Scientist: The target is the butirosin biosynthesis protein H N-terminal domain-containing protein from Paenibacillaceae.

Target sequence: MFAYVGNGAYCYANSTSMLLDSIGEQVSPSLIEVLSGVGLGAVWFDVDNMMYFSNGIPHLGVSKALDILGFTYNECSGTDENGMVEQISEELRKNPIMLGPLDMGFLSYMPNHQYLHGCDHYVLAFWLEDGWVRLHDPAGYPYATLPVSDLIDASKTNRLQYRFYPSDLAFHYWAAPMRQRQRTSNDLYREAVLYFREVYLNADRIALEHGWKTGINAITALQRHVQGEKIDPGLQGHLTHFAFQVGARRALNYSEFFQSENPKLSELKLMQSEMFGSCHSLAVRGDYHGLGEAVRRLGEFEQQFRECLFSE

Starting minibinder: SLRERIERLIRHYAKIILQYSSNNSEASEFIEEIMDQFDSVPDDEESLREFLESMMERFSDFFARN

Co-folded model of the target and the binder:
């Protein structure tokens, strides 16, 4: 028996936590989210006037978090629909599996799922029988039941609109996790830092290929935009209802992660979190002059964090 | 495109609203109205920009009530 985890953010982190709990390994969703690297850095999309305080890719981050924690696992993707059902049926006889990315629009146990096509999601499946899969959905739906036909459609991912997903990510899952190594706190920290550097470097490469801005250039673009004549209404809503709140929470998790092994990185993340909170309050009040100054300071802390992360 | 951007925004906010207020028929009706209106918007830039501004005002009003 294993616990349902679904009252927090980050479906991929919660689902991974449930997967590990199913084999007796208790790892918090916040640690998994940190090790995933998803919440690092920033990206600005000029075409959309849109900001994300994220450079990581959830499915890659899940696999890397498992690697850093010392687990082995079977990761599968690209199987046709008949092959997927056969494979997951075999795996579910052994242990629960984690499925994702899935297109939320096909998750028919969710009220109003039809409006969520294109949104990526991650769940834990633990039973399959008579054309029905049983799963824990970290968005608040424990013991959900889903027709296998809907699972197949959700797994095709051909309608997902996340910019980073590769075309061959269909029918993707993790199965058969097993702890191979116990990591000391220091080992965990060292492996995580190497990966976090990779997240930043990969984000820079992808941004160069696509013409996006990252890091301080992204945050400066946000600063210039909010100090302009009129904030884009789509961006304003995103900042006030998602980006600054998520940024503040993620930064606290990173601060806690670094606290024992690198107090300077921990302090920089705490300063980021405080500044994200200030940015959110200013954005809600519509104080765009103050917001521009707070965003500038956020950029300073992000730049210092990256510099410190890459120094030895 | 602008239509694709608006679609991404609608899905983004629908996910936030429905995960936070998933048991509320009011949230369901609101999202359905937005999607129905979006489907009827002509593809020209002026129409799409007017819809985007109107849509964000409606989301803001919804968040203020809830």

All structures and binding effects here are computed predictions, not experimental measurements.

The first candidate puts Y13F+Y20R into the binder's first helix. What happens?

Colleague: The pair is expected to help, and this candidate becomes the current lead. The starting design cannot be placed reliably on the target. Now binder F13 rests against target G237 and H238, while binder R20 only grazes target H241 and Q245. A nonpolar ring may suit the surface left open by glycine, but this comparison cannot assign credit to either swap.

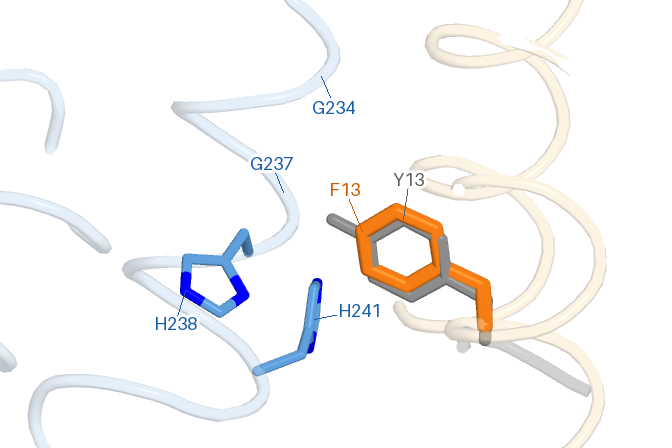
Binder Y13F, with the old side chain in gray, the new in orange, and target G234, G237, H238 and H241 in blue. In every panel, a dashed line is a polar contact in that particular model; only those that persist from model to model count as bonds in the text.

Scientist: What about R8M in the same helix?

Colleague: It is expected to make little difference, so the current lead stays. Binder R8 forms a salt bridge with target D48 and lies against Q161, but also sits near the target's positive R163. Methionine just brushes Q161 and R163. Losing an attraction and a repulsion together may even out.

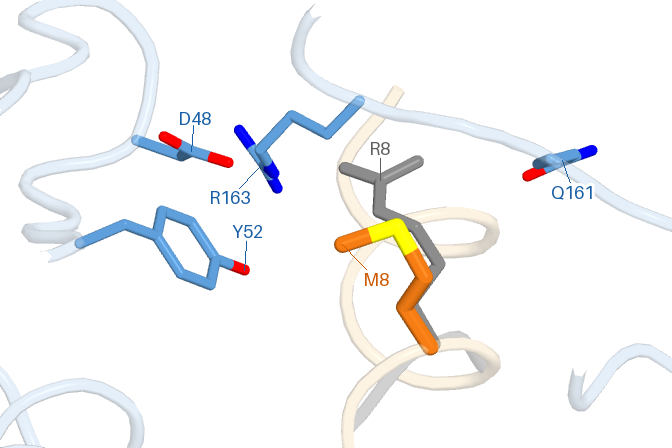
Binder R8M beside target D48, Q161 and R163.

Scientist: And S28A, in the binder's second helix?

Colleague: This swap is expected to help and joins the current lead. Serine hydrogen-bonds to target N112, whereas alanine only skims N112 and Y115. Binder R8 also stops packing against target Q161. These contacts don't explain the gain, though alanine's preference for helices might contribute.

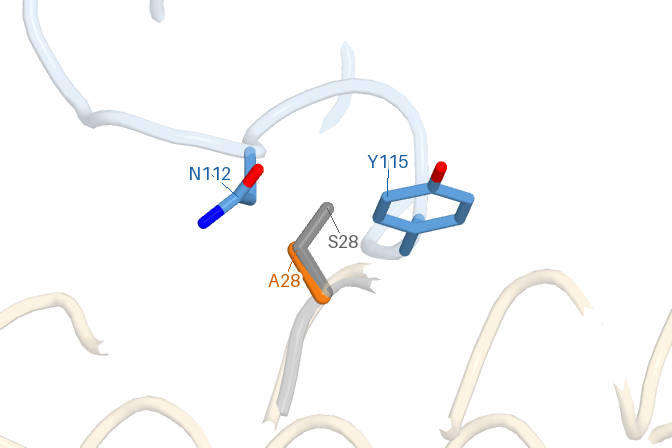
Binder S28A with target N112 and Y115.

Scientist: How does N23D fare, in the loop between those helices?

Colleague: No real change is expected, and N23 stays. The asparagine lies against target P111, while aspartate finds no lasting contact. Elsewhere, binder R11 gains a hydrogen bond to target Q161, which may compensate.

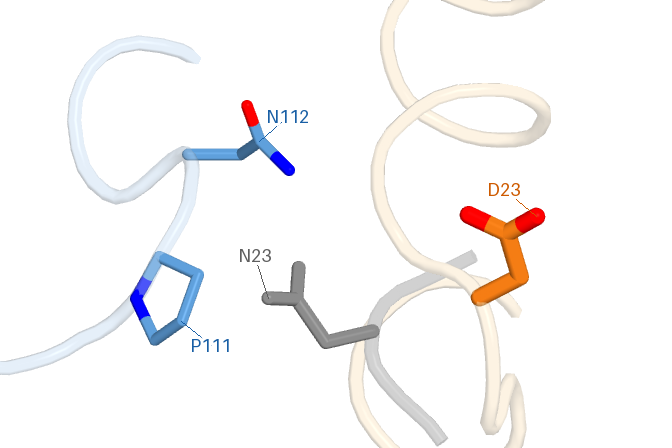
Binder N23D near target P111 and N112.

Scientist: What does H12W do in the first helix?

Colleague: It is expected to hurt, so histidine is kept. Binder H12 hydrogen-bonds to target H238 and packs against F242. Tryptophan touches both but loses the bond. Binder F13 also loses its packing with target H238, and binder I16 with target F242. The larger ring may disturb its neighbours, outweighing a new backbone hydrogen bond from binder N24 to target N112.

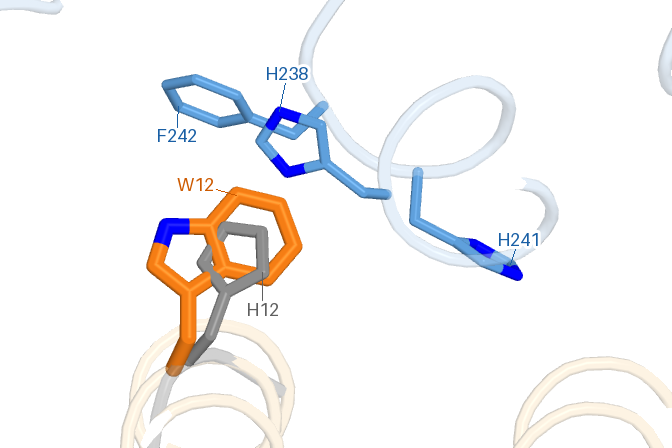
Binder H12W among target H238, H241 and F242.

Scientist: Back at binder position 8, what about R8K?

Colleague: The expected effect is neutral, leaving the current lead in place. Lysine keeps the positive charge but rests on target Q161, with neither the bridge to D48 nor the close approach to R163. Again, those changes may cancel.

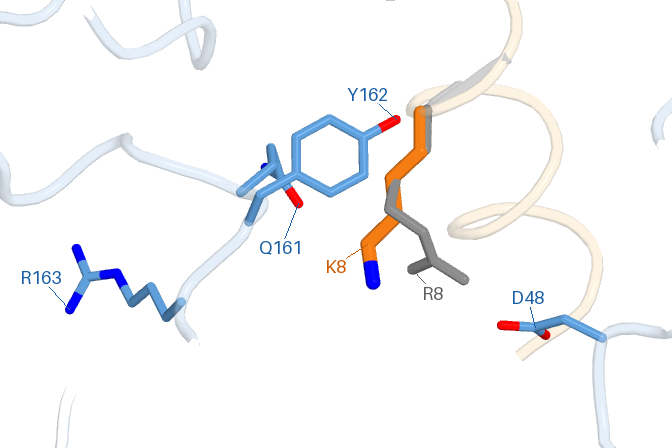
Binder R8K with target D48, Q161, Y162 and R163.

Scientist: And R8G, which removes the side chain?

Colleague: That is expected neither to help nor to hurt, and it isn't adopted. Glycine has no persistent contact with the target, suggesting that arginine's bridge to target D48 brings little net benefit so near R163.

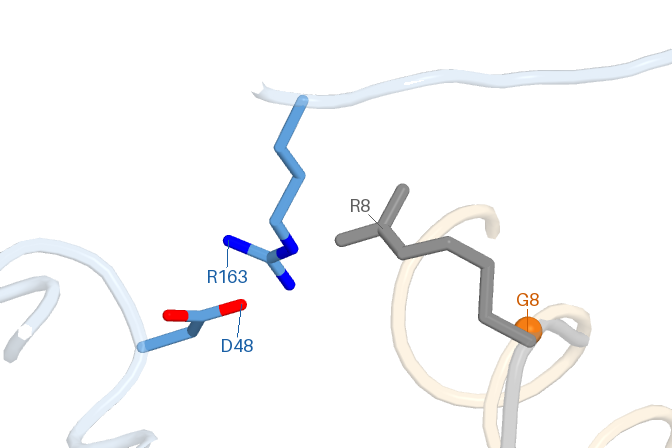
Binder R8G alongside target D48 and R163.

Scientist: What about a small, branched side chain, with R8V?

Colleague: This candidate is expected to match the current lead, so R8 remains. Valine gives up the salt bridge and scarcely reaches target Q161. The position appears to tolerate very different chemistry.

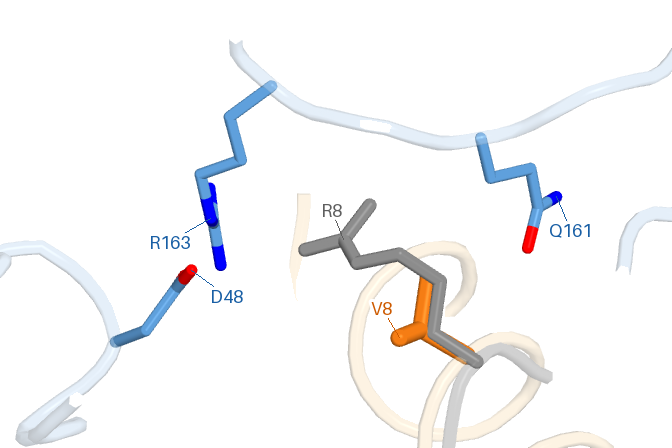
Binder R8V near target D48, Q161 and R163.

Scientist: Further along that helix, what comes of F13N?

Colleague: It is expected to hurt badly and is dropped. Binder F13 covers target G237, H238 and H241, but with asparagine the binder has no dependable predicted placement. A small polar amide probably cannot replace the ring's broad packing surface.

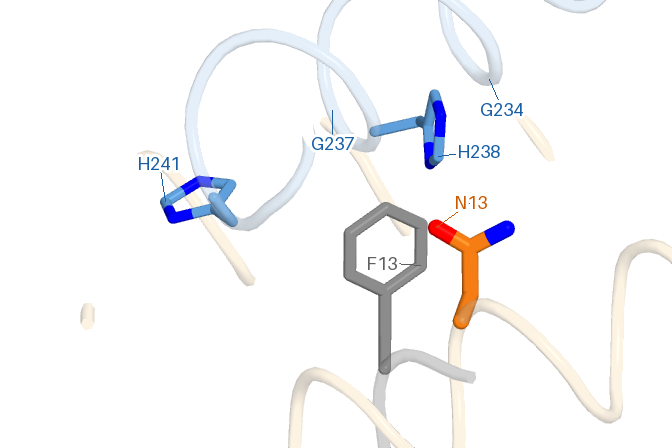
Binder F13N with target G234, G237, H238 and H241.

Scientist: And F13Y, restoring the starting residue?

Colleague: The reversal is expected to hurt, so F13 stays. Tyrosine still lies on target G237 and makes hydrogen bonds to the G234 backbone and to H238, but lacks phenylalanine's packing against the histidines. Binder N23 also gains a hydrogen bond to the backbone of target P111. This swap isolates the hydroxyl, and accommodating it may cost more in packing and lost hydration than the new bonds repay.

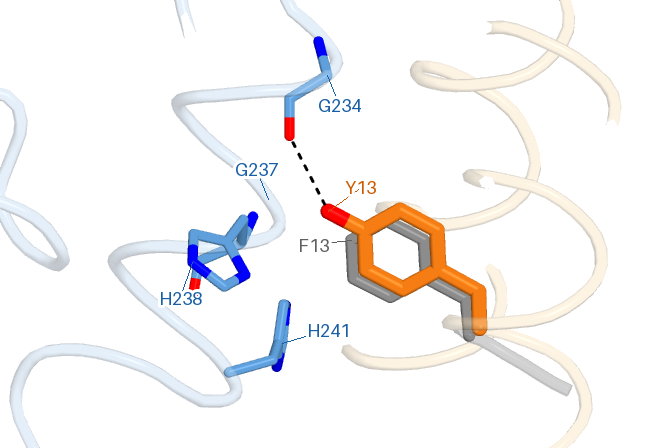
Binder F13Y beside target G234, G237, H238 and H241.

Scientist: In the binder's third helix, what does L52Y do?

Colleague: It is expected to help greatly, and the current lead takes it on. Leucine contacts only target P233. Tyrosine spreads across D232, P233 and G234, hydrogen-bonding to D232 and the G234 backbone. Binder R11 also gains packing against target H117. Here the hydrogen bonds come with broader packing, which probably explains why tyrosine suits this site.

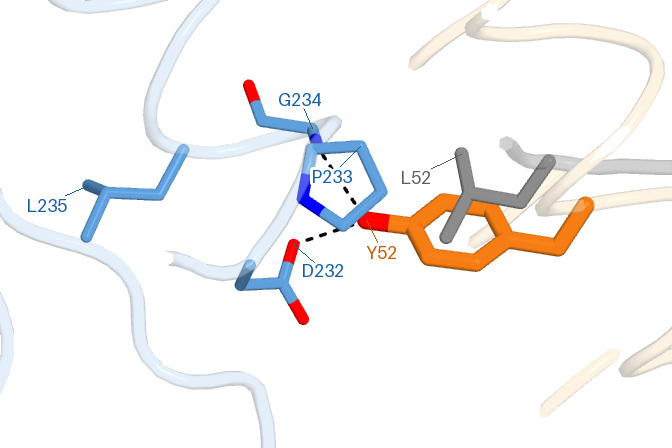
Binder L52Y with target D232, P233, G234 and L235.

Scientist: How about L18F in the first helix?

Colleague: Little change is expected, and leucine is retained. Binder L18 nestles against target N112, Y115 and L116, while phenylalanine meets only N112 and Y115. The ring seems an adequate hydrophobic substitute with no added benefit.

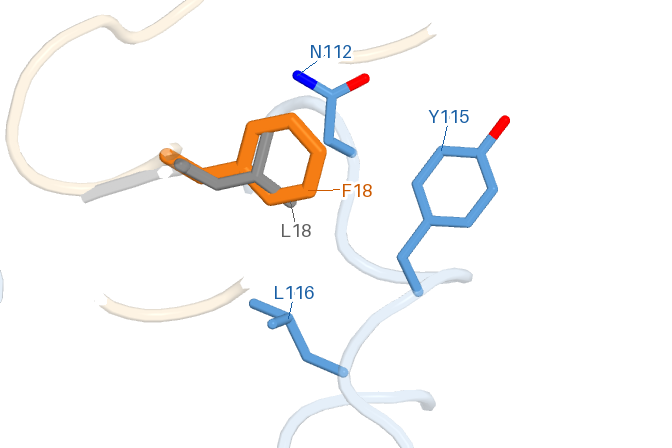
Binder L18F among target N112, Y115 and L116.

Scientist: And F63Y in the third helix?

Colleague: That swap is expected to hurt and is set aside. Both rings lie against target H241, so the contacts don't account for the difference. One possibility is that the hydroxyl loses access to water without gaining a partner.

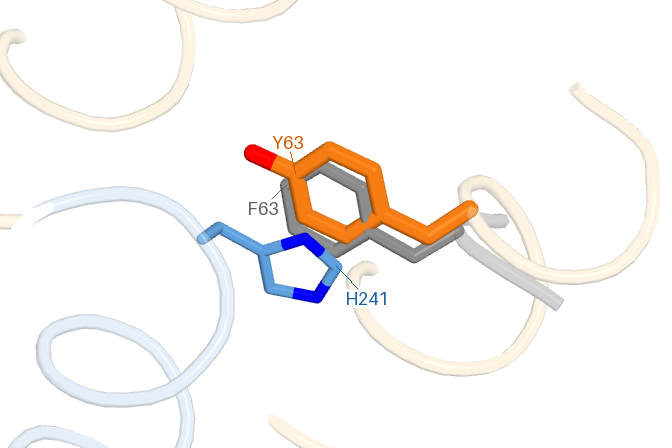
Binder F63Y next to target H241.

Scientist: What happens when L18K puts a charge into the first helix?

Colleague: Lysine is expected to hurt, so L18 stays. It keeps the packing with target Y115 and L116, loses N112, and hydrogen-bonds to Y141. Binder A14 now touches target Y115, and binder K15 gains a salt bridge and a backbone hydrogen bond with target D120. However, binder E32 and M35 both lose their hold on target Y115, including E32's hydrogen bond. That grip from the second helix may matter more than the additions.

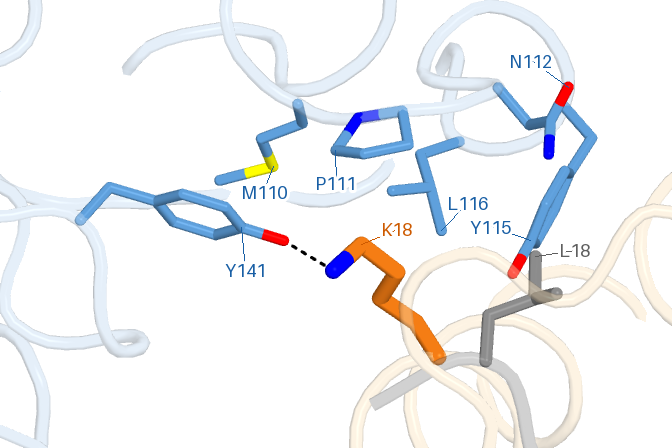
Binder L18K with target N112, Y115, L116 and Y141.

Scientist: What about F13V+E32A, spanning the first and second helices?

Colleague: Together they are expected to hurt severely, and neither is kept. In the current lead, binder F13 sits on target G237 and H238, while binder E32 packs against and hydrogen-bonds to target Y115. With both shortened, no reliable binding arrangement emerges. Both patches may be weakened, but the effects cannot be separated.

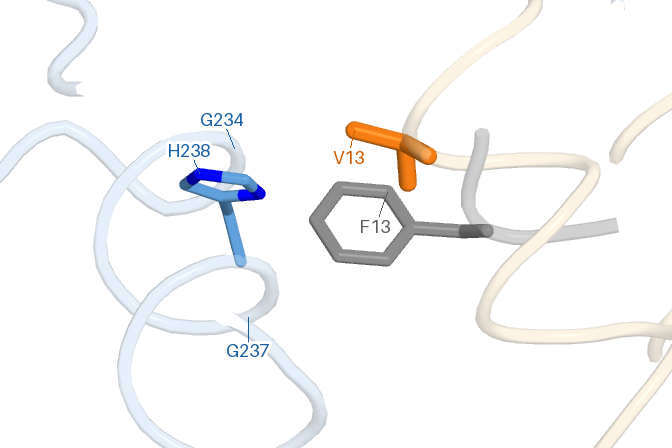
Binder F13V near target G234, G237 and H238.

Scientist: In the binder's loop, how does N24Q do?

Colleague: It is expected to leave things much as they are, so N24 remains. Asparagine has no stable target partner, and the longer glutamine reaches target N112 with a hydrogen bond. Meanwhile binder I16 loses packing against target H241, possibly offsetting that bond.

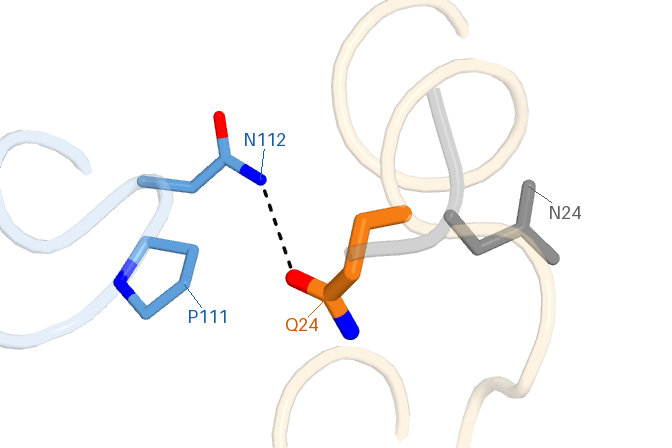
Binder N24Q beside target P111 and N112.

Scientist: And Y52N in the binder's third helix?

Colleague: This is expected to hurt a great deal, so tyrosine stays. Asparagine keeps neither the packing across target D232, P233 and G234 nor the hydrogen bonds. Although polar, it is probably too short to reach those partners.

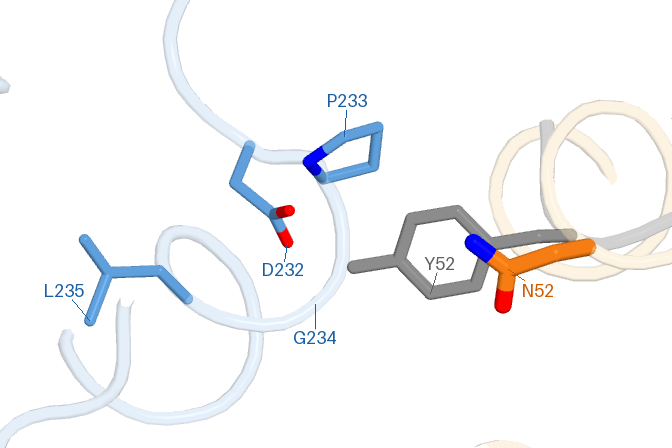
Binder Y52N with target D232, P233, G234 and L235.

Scientist: Which design is best overall?

Colleague: The one carrying Y13F+Y20R+S28A+L52Y. It is predicted to bind far better than the start, with a confidently modelled interface.

Its sequence: SLRERIERLIRHFAKIILQRSSNNSEAAEFIEEIMDQFDSVPDDEESLREFYESMMERFSDFFARN

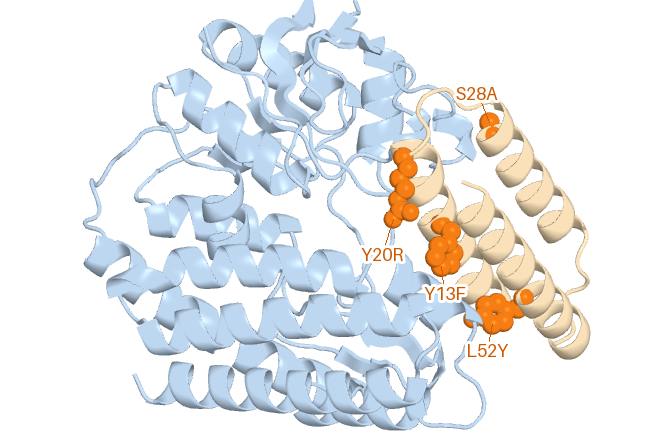
The whole final complex, with the target pale blue, the binder pale orange, and side chains changed from the start as orange spheres.

Scientist: So what does this target want from a binder?

Colleague: The predictions favor two aromatic anchors. Binder position 13 prefers phenylalanine against target G237 and H238, while position 52 prefers tyrosine, packing and hydrogen-bonding along target D232 to G234. They also favor binder H12 bonded to target H238, binder F63 against target H241, and alanine over serine at binder position 28.

Around target Y115, the predictions favor leucine or phenylalanine at binder position 18. Binder I31, E32 and M35 share that patch, though their individual contributions are not isolated. The same caution applies to binder R20's hydrogen bond to the backbone of target H241, and to the salt bridges from binder R5 and E53 to target D48 and K230, respectively.

On the binder, the predictions argue against asparagine at either anchor, tyrosine at 13 or 63, tryptophan at 12 and lysine at 18. Position 8 is permissive, and loop positions 23 and 24 tolerate the conservative swaps tried. An added hydrogen bond looks most useful when the surrounding packing is preserved or extended.